# Replacements in a minibinder against an HTH luxR-type domain-containing protein

The target is an HTH luxR-type domain-containing protein.

Target sequence: MITDKDFEDFLDNDQKAFKKVFETYQHVLMYYVVEATQNESTAEEIVQEAFVQLFLQKDKLSTPEQIYPFLFTVVKRQTISTYRRKMSSKRYMDELGALWSEAEHTVLERIAGAEIQEAFDRSVNELPLRQKQVFLLSRLENKSYQEIADHLGVSKNTVKNQLISATKIIKLKLARFQNLILSFFLFFL

Starting binder sequence: MSKKKEKEIEELLEKLRELAKKIIELFNKILASDDDDDNNEVWTEFFKKAREFFETLRKYMKKKQ

Predicted complex (target, then binder):
Amino acid sequence: MITDKDFEDFLDNDQKAFKKVFETYQHVLMYYVVEATQNESTAEEIVQEAFVQLFLQKDKLSTPEQIYPFLFTVVKRQTISTYRRKMSSKRYMDELGALWSEAEHTVLERIAGAEIQEAFDRSVNELPLRQKQVFLLSRLENKSYQEIADHLGVSKNTVKNQLISATKIIKLKLARFQNLILSFFLFFL
Amino acid sequence: MSKKKEKEIEELLEKLRELAKKIIELFNKILASDDDDDNNEVWTEFFKKAREFFETLRKYMKKKQ
């Protein structure tokens, strides 16, 4: 994912930060635009234009979590525009509407959902081993401090301190993706 | 698409909506809490609902194939 430092560097026109932003999102956007257009060359043009628009408008973004929604909005708009230019018949316009509705649900449900699920998984997996063990047993398996202490062969105080440390780290990581997380779930309302 | 299939898809979407509403509520509670706050039940419920959401989402995606 894009760190606050990466985002600051990206706003400052750092080429390394731009490359990281591109590599983070390029493949997932290509996957869905290719599926929507059935044309890899057209999809490359659409995705590349979305990154050009991101670069030109990046100063309007406040957090790194706004990057993906911005890119998705641009590729969706460009994909629809491309079909309209190539297809003028009523039948093709109806098929385009159905295809894009499917692609929009697919992108939001599979790609954004996968990224949200991966953000949850990474926030836990990146913890130091003992903190990860304590967090998983407590937060996901709902074990008491005593049950965890017995399982790991440590004191209850060690469990409590490790859990506080793990919770702090995970809360900070999830807060970085606050806008993406909220936007994703708000889409379903 | 059959009427039965459409009904099943709509039931899955309704479940996703209810889960999303709960997840947003729980996530906002997590973000508002202090770092040392003992919110085990909020955290447990948040991850439980998130897992249930993604499981339901996978079922929904499979049904639409």
């Amino acid at each position: 994912m894009i760190t606050d430092k990466d985002f600051e560097d990206f706003l400052d026109n750092d080429q390394k930060a731009f490359k990281k932003v591109f590599e983070t999102y390029q493949h997932v956007l290509m996957y869905y635009v290719v599926e929507a257009t059935q044309n890899e060359s057209t999809a490359e043009e659409i995705v590349q234009e979305a990154f050009v628009q991101l670069f030109l408008q990046k100063d309007k973004l406040s957090t790194p979590e706004q990057i993906y929604p911005f890119l998705f909005t641009v590729v969706k708009r460009q994909t629809i525009s491309t079909y309209r230019r190539k297809m003028s018949s009523k039948r093709y316009m109806d098929e385009l509407g159905a295809l894009w509705s499917e692609a929009e649900h697919t992108v939001l449900e599979r790609i954004a959902g996968a990224e949200i699920q991966e953000a949850f998984d990474r926030s836990v997996n990146e913890l130091p081993l003992r903190q990860k063990q304590v967090f998983l047993l407590s937060r996901l398996e709902n074990k008491s401090y005593q049950e965890i202490a017995d399982h790991l062969g440590v004191s209850k105080n060690t469990v409590k301190n490790q859990l506080i440390s793990a919770t702090k780290i995970i809360k900070l990581k999830l807060a970085r993706f606050q806008n993406l997380i909220l936007s994703f779930f708000l889409f379903f309302l | 698409m059959s009427k039965k299939k459409e009904k099943e898809i709509e039931e899955l979407l309704e479940k996703l909506r209810e889960l999303a509403k709960k997840i947003i509520e729980l996530f906002n509670k997590i973000l508002a809490s202090d770092d040392d706050d003992d919110n085990n039940e909020v955290w447990t419920e948040f991850f439980k609902k998130a897992r249930e959401f993604f499981e339901t989402l996978r079922k929904y995606m499979k049904k639409k194939q």

All structures and binding outcomes here are computed predictions rather than measurements.

## Round 1: F27Y and D38I

With F27Y and D38I, the binder greatly underperforms the starting design in silico. In its first helix, F27 lies against target L174, Q178, I181 and L182, while its loop residue D38 grazes target Y145. The variant cannot be placed reliably, so contacts cannot explain the drop.

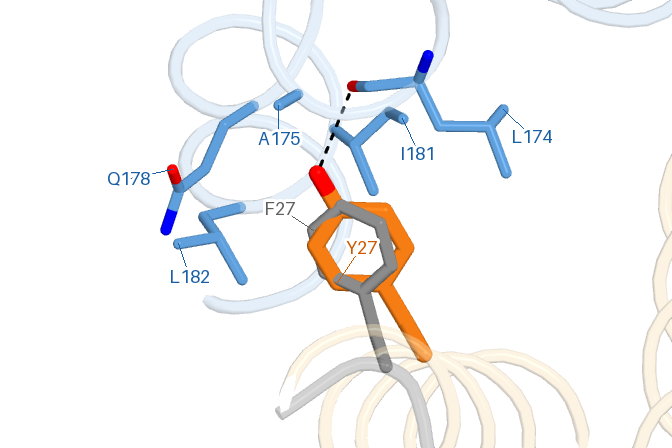
F27Y, old side chain gray and new orange, with target L174, Q178, I181 and L182 in blue. The close-ups each come from a single predicted structure, whose polar contacts are dashed; some don't hold up in repeat predictions, and the text doesn't count them.

## Round 2: N40Q and T44V

N40Q and T44V, in the second helix, outperform the start in silico and give the current lead. The longer Q40 exchanges a hydrogen bond to target R139 for bonds to N142 and the backbones of S138 and K143. V44 loses threonine's bond to the target R139 backbone but rests against R139 and N142. Binder D38 also gains a salt bridge to target R139 and a hydrogen bond to Y145. This richer polar network may explain the gain.

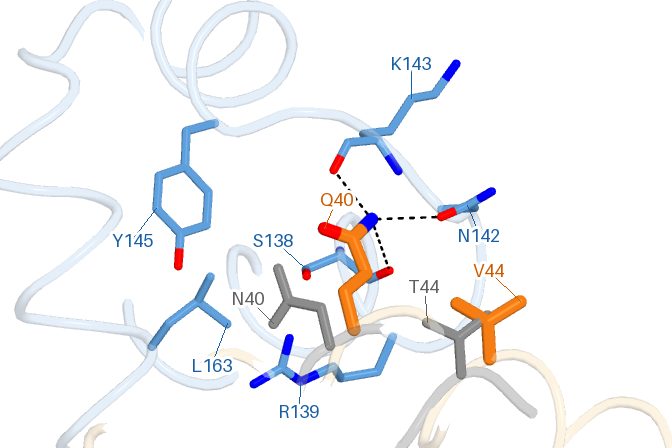
N40Q and T44V with target S138, R139, N142 and K143.

## Round 3: D38E and F53M

D38E with F53M is expected to give a much weaker binder than the current lead. E38 keeps the charge but loses the bonds to target R139 and Y145, suggesting that length matters. M53 retains phenylalanine's target partners, F184, F185 and F188, though without an aromatic ring.

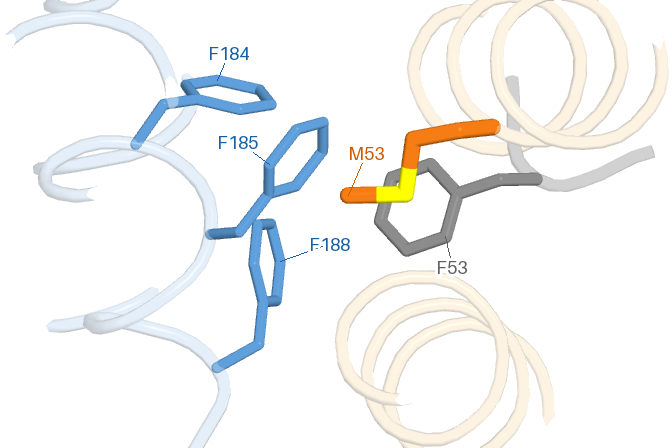
F53M beside target F184, F185 and F188.

## Round 4: N28F and I30V

N28F and I30V perform about level with the current lead in silico and are not kept. Where N28 skims target L182, F28 meets target Y32, E35 and L182. V30 loses a backbone hydrogen bond to target K171, so gain and loss may cancel.

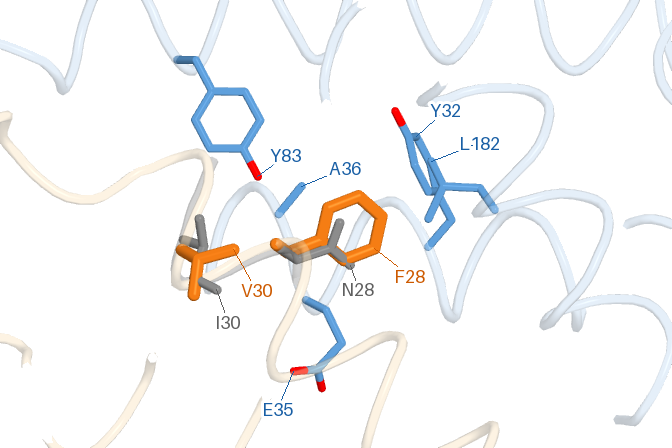
N28F and I30V near target Y32, E35 and L182, with the old binder overlaid on the new pose.

## Round 5: D38N and V44A

The D38N, V44A variant underperforms heavily in silico. Neutral N38 cannot form a salt bridge and lets go of target R139 and Y145. A44 stays against target R139, adding a bond between backbones, but leaves N142. Lost charge, lost bulk or both could be responsible.

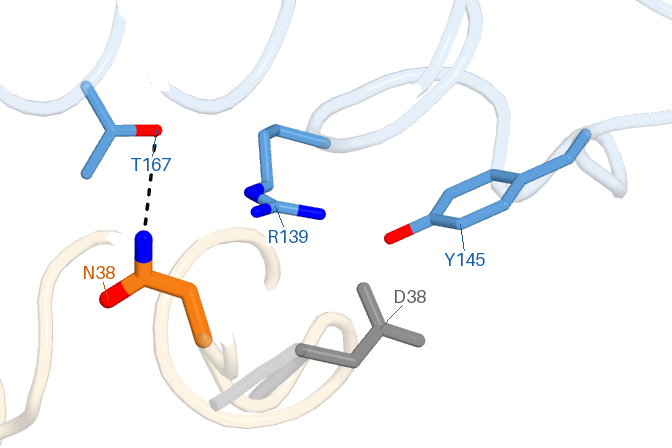
D38N with target R139, Y145 and T167.

## Round 6: F27Y and D38E

Combining F27Y and D38E is expected to make a far weaker binder. Y27 keeps phenylalanine's neighbors and adds a hydrogen bond to the target L174 backbone, which may not repay burying a hydroxyl. E38 touches target Y145 but loses aspartate's bonds to it and to R139.

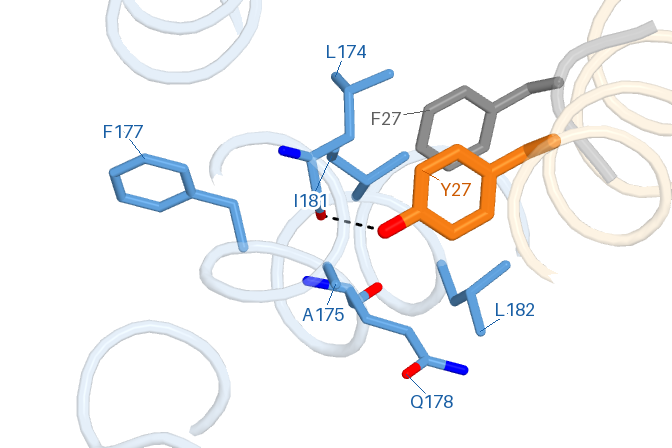
F27Y among target L174, Q178, I181 and L182.

## Round 7: F47Y and M61Q

F47Y and M61Q together outperform the current lead in silico and are carried forward. In the second helix, Y47 keeps target F135 and L140 but loses F120 and R139. Q61 only brushes target E109, where methionine makes firmer contact. Binder A50 regains target F120, while binder D38 loses its bond to target Y145. These contacts do not readily explain the improvement.

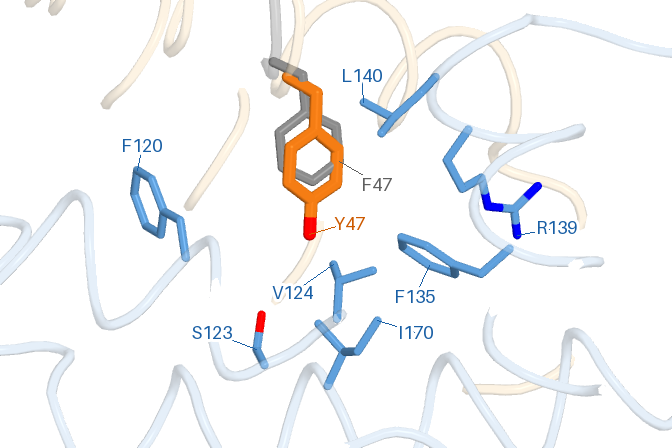
F47Y with target F120, F135, R139 and L140.

## Round 8: L31R and D37L

A much weaker binder is expected from L31R and D37L. Charged R31 loses leucine's close fit against target A175 and Q178. Loop residue D37 has little contact, whereas L37 reaches target Y145, K160, L163 and I164. The whole binder shifts, and its I23 leaves target F185, so the new contacts may come at the expense of existing ones.

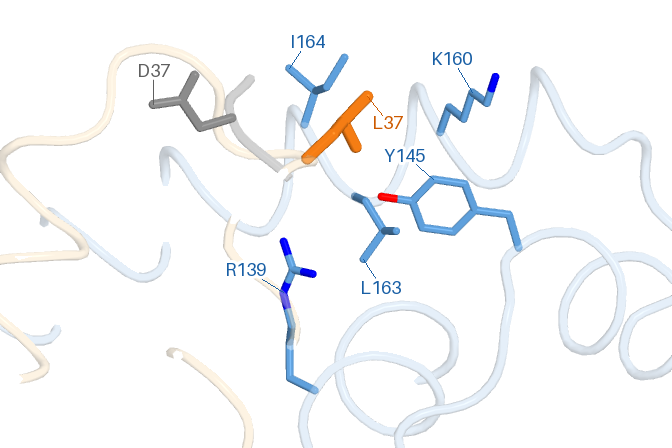
D37L near target Y145, K160, L163 and I164.

## Round 9: F54V and L57V

F54V plus L57V underperforms by a wide margin in silico. V54 keeps target G113 and Q117 but no longer reaches I116, F120 or F184. V57 trades target F188 for L108. The short valines probably underfill this aromatic patch.

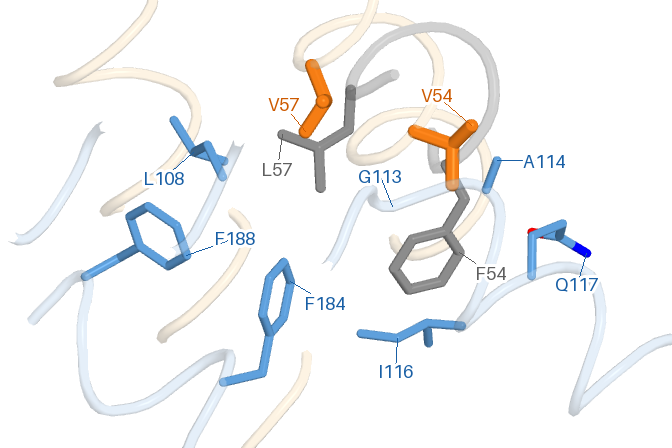
F54V and L57V with target L108, G113, Q117, F184 and F188.

## Round 10: N28L and A50L

The design with N28L and A50L is expected to be a stronger binder and becomes the current lead. L28 turns a glancing contact with target L182 into a close one. L50 spans target F120 and F185, where alanine reaches only F120, and binder F54 trades target F120 for F185. Both leucines plausibly bury more hydrophobic surface, though neither is tested alone.

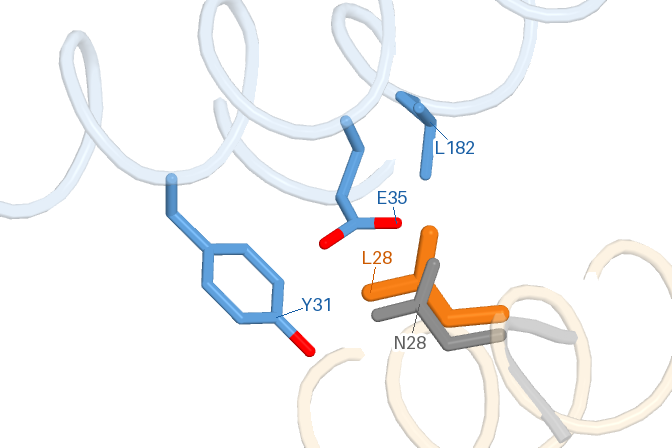
N28L beside target Y31, E35 and L182.

## Round 11: L31M and Y60L

L31M and Y60L leave predicted binding essentially unchanged and are not adopted. M31 exchanges target Q178 for K171, L174 and A175, apparently an even trade. Neither side chain at binder position 60 holds a lasting target contact.

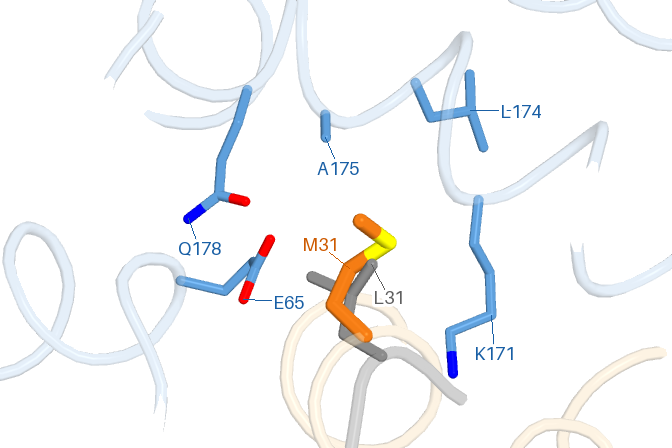
L31M with target K171, L174, A175 and Q178.

## Round 12: Q40N and Q61E

In silico, Q40N with Q61E roughly matches the current lead, which stays. N40 loses the target K143 backbone but hydrogen-bonds to S138, R139 and N142, so either amide seems workable here. E61 settles closer against target R110.

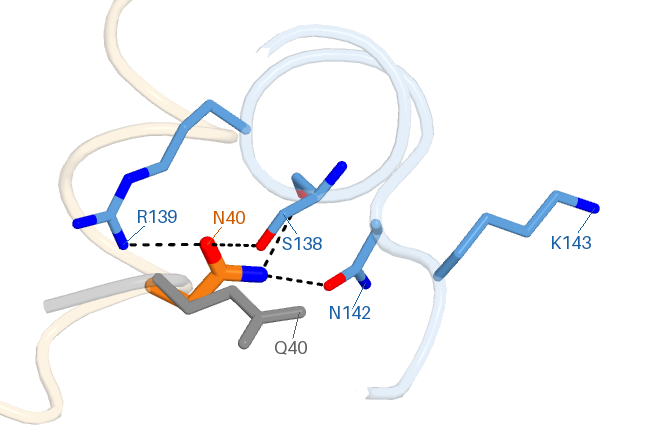
Q40N with target S138, R139, N142 and K143.

## Round 13: S33T and Q40M

S33T and Q40M sharply underperform in silico. T33 preserves the loop's backbone bond to target K171. M40 lies against target R139, Y145 and L163 but forfeits glutamine's hydrogen bonds, the likelier source of the loss.

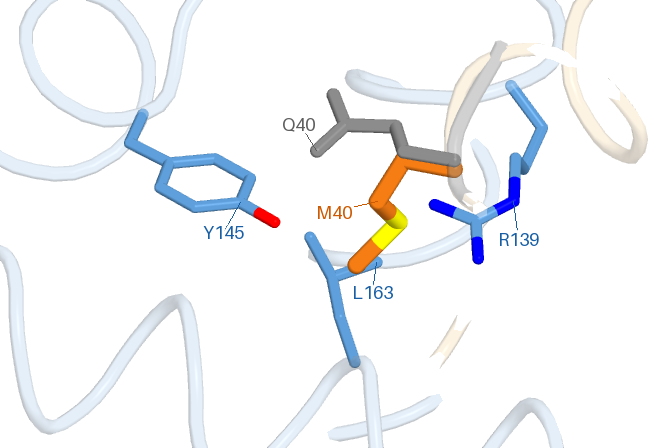
Q40M near target R139, Y145 and L163, with the old binder overlaid.

## Round 14: R17V and L57D

R17V and L57D are expected to yield a far weaker binder. V17 largely loses arginine's contact with target L189, and D57 scarcely reaches target F188, leucine's partner. A carboxylate probably suits this hydrophobic surface poorly.

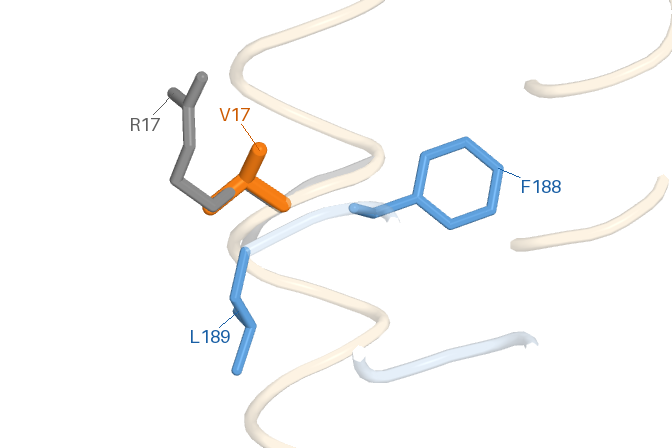
R17V beside target F188 and L189, with the old binder overlaid.

## Round 15: V44S and L50I

With V44S and L50I, the design underperforms in silico. S44 bonds to the target R139 backbone but gives up valine's packing with R139 and N142. I50 keeps leucine's partners, yet binder F54 loses target F185, perhaps reflecting isoleucine's different branching.

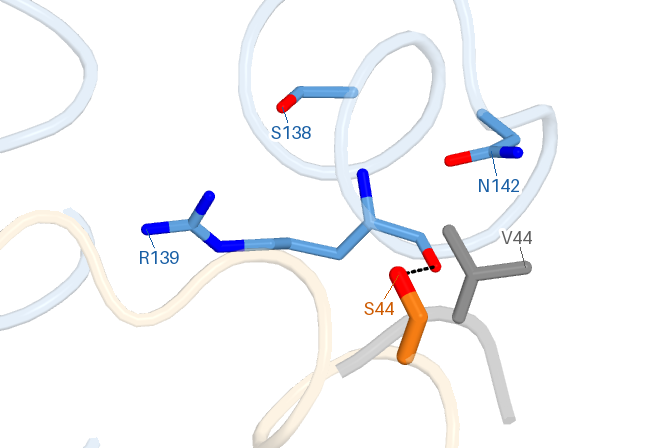
V44S with target S138, R139 and N142.

## Round 16: D35T and L50N

A weaker binder is expected from D35T and L50N. T35 remains against target K168 but loses the salt bridge to K171. Polar N50 keeps target F120 and loses F185. Either loss could matter.

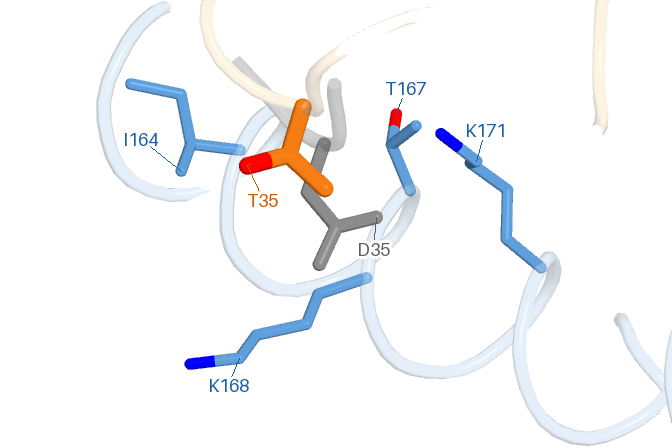
D35T near target K168 and K171, with the old binder overlaid.

## Round 17: I24M and F27H

I24M and F27H underperform markedly in silico. M24 adds target L189 to F185 and L186. The smaller, more polar H27 keeps target L174 and I181 but loses Q178 and L182. Binder L50 and F54 both leave target F185, suggesting a looser hydrophobic interface.

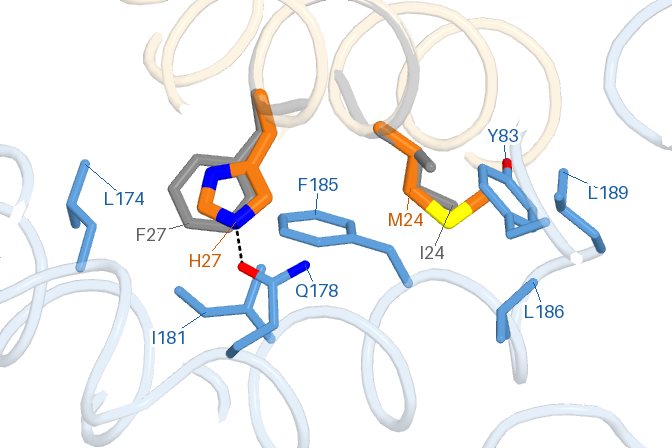
I24M and F27H with target L174, I181, F185 and L189, the old binder overlaid.

## Round 18: I30Q and D34L

The I30Q, D34L variant greatly underperforms the current lead in silico. Binder I30 and D34 only graze target K171, and the variant has no dependable placement, leaving the cause unclear.

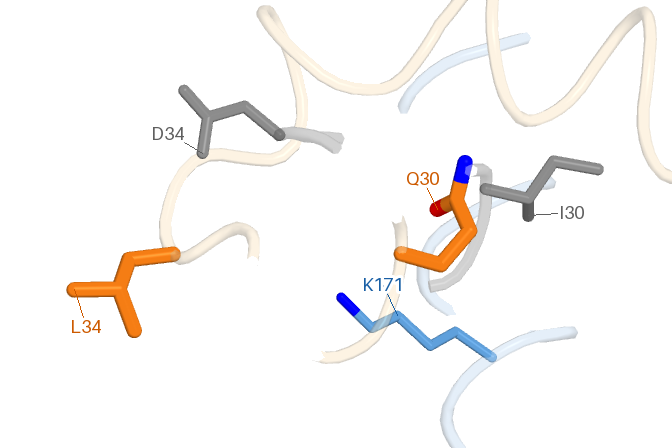
I30Q and D34L near target K171.

## What the predictions favor

The best design comes from round 10 and carries N28L, N40Q, T44V, F47Y, A50L and M61Q. It far outperforms the start in silico, with a confidently predicted interface.

Final binder sequence: MSKKKEKEIEELLEKLRELAKKIIELFLKILASDDDDDNQEVWVEFYKKLREFFETLRKYQKKKQ

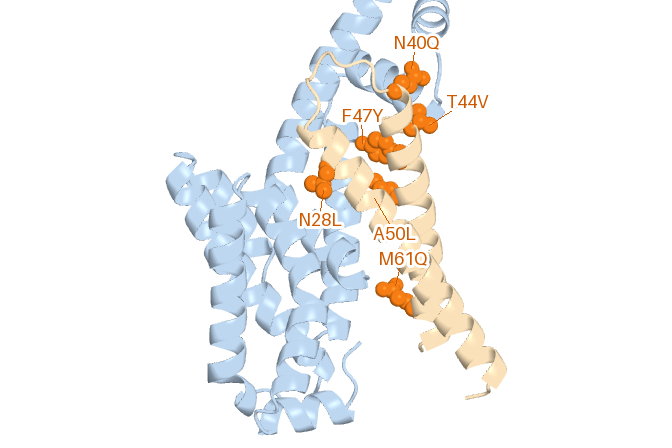
The final complex, target pale blue and binder pale orange, with side chains changed from the start as orange spheres.

The predictions favor substantial hydrophobic side chains over the target's C-terminal helix and F120. Binder I24, F27 and L28 cover the stretch from target L174 to L186, while binder L50, F53, F54 and L57 meet target F120, F184, F185 and F188. Binder W43 and Y47 supply aromatic rings beside target F135.

Around target S138 to K143, the predictions favor an amide at binder position 40 and valine at 44. In the binder loop they favor aspartate at 35, paired with target K171, and at 38, although D38 has no steady contact in the final model.

Variants fare worse in silico when they put polar groups at binder positions 27, 31, 50 or 57, shrink 44 or 54, remove the amide at 40, or replace D38. Because replacements come in pairs, each single-position preference remains an inference.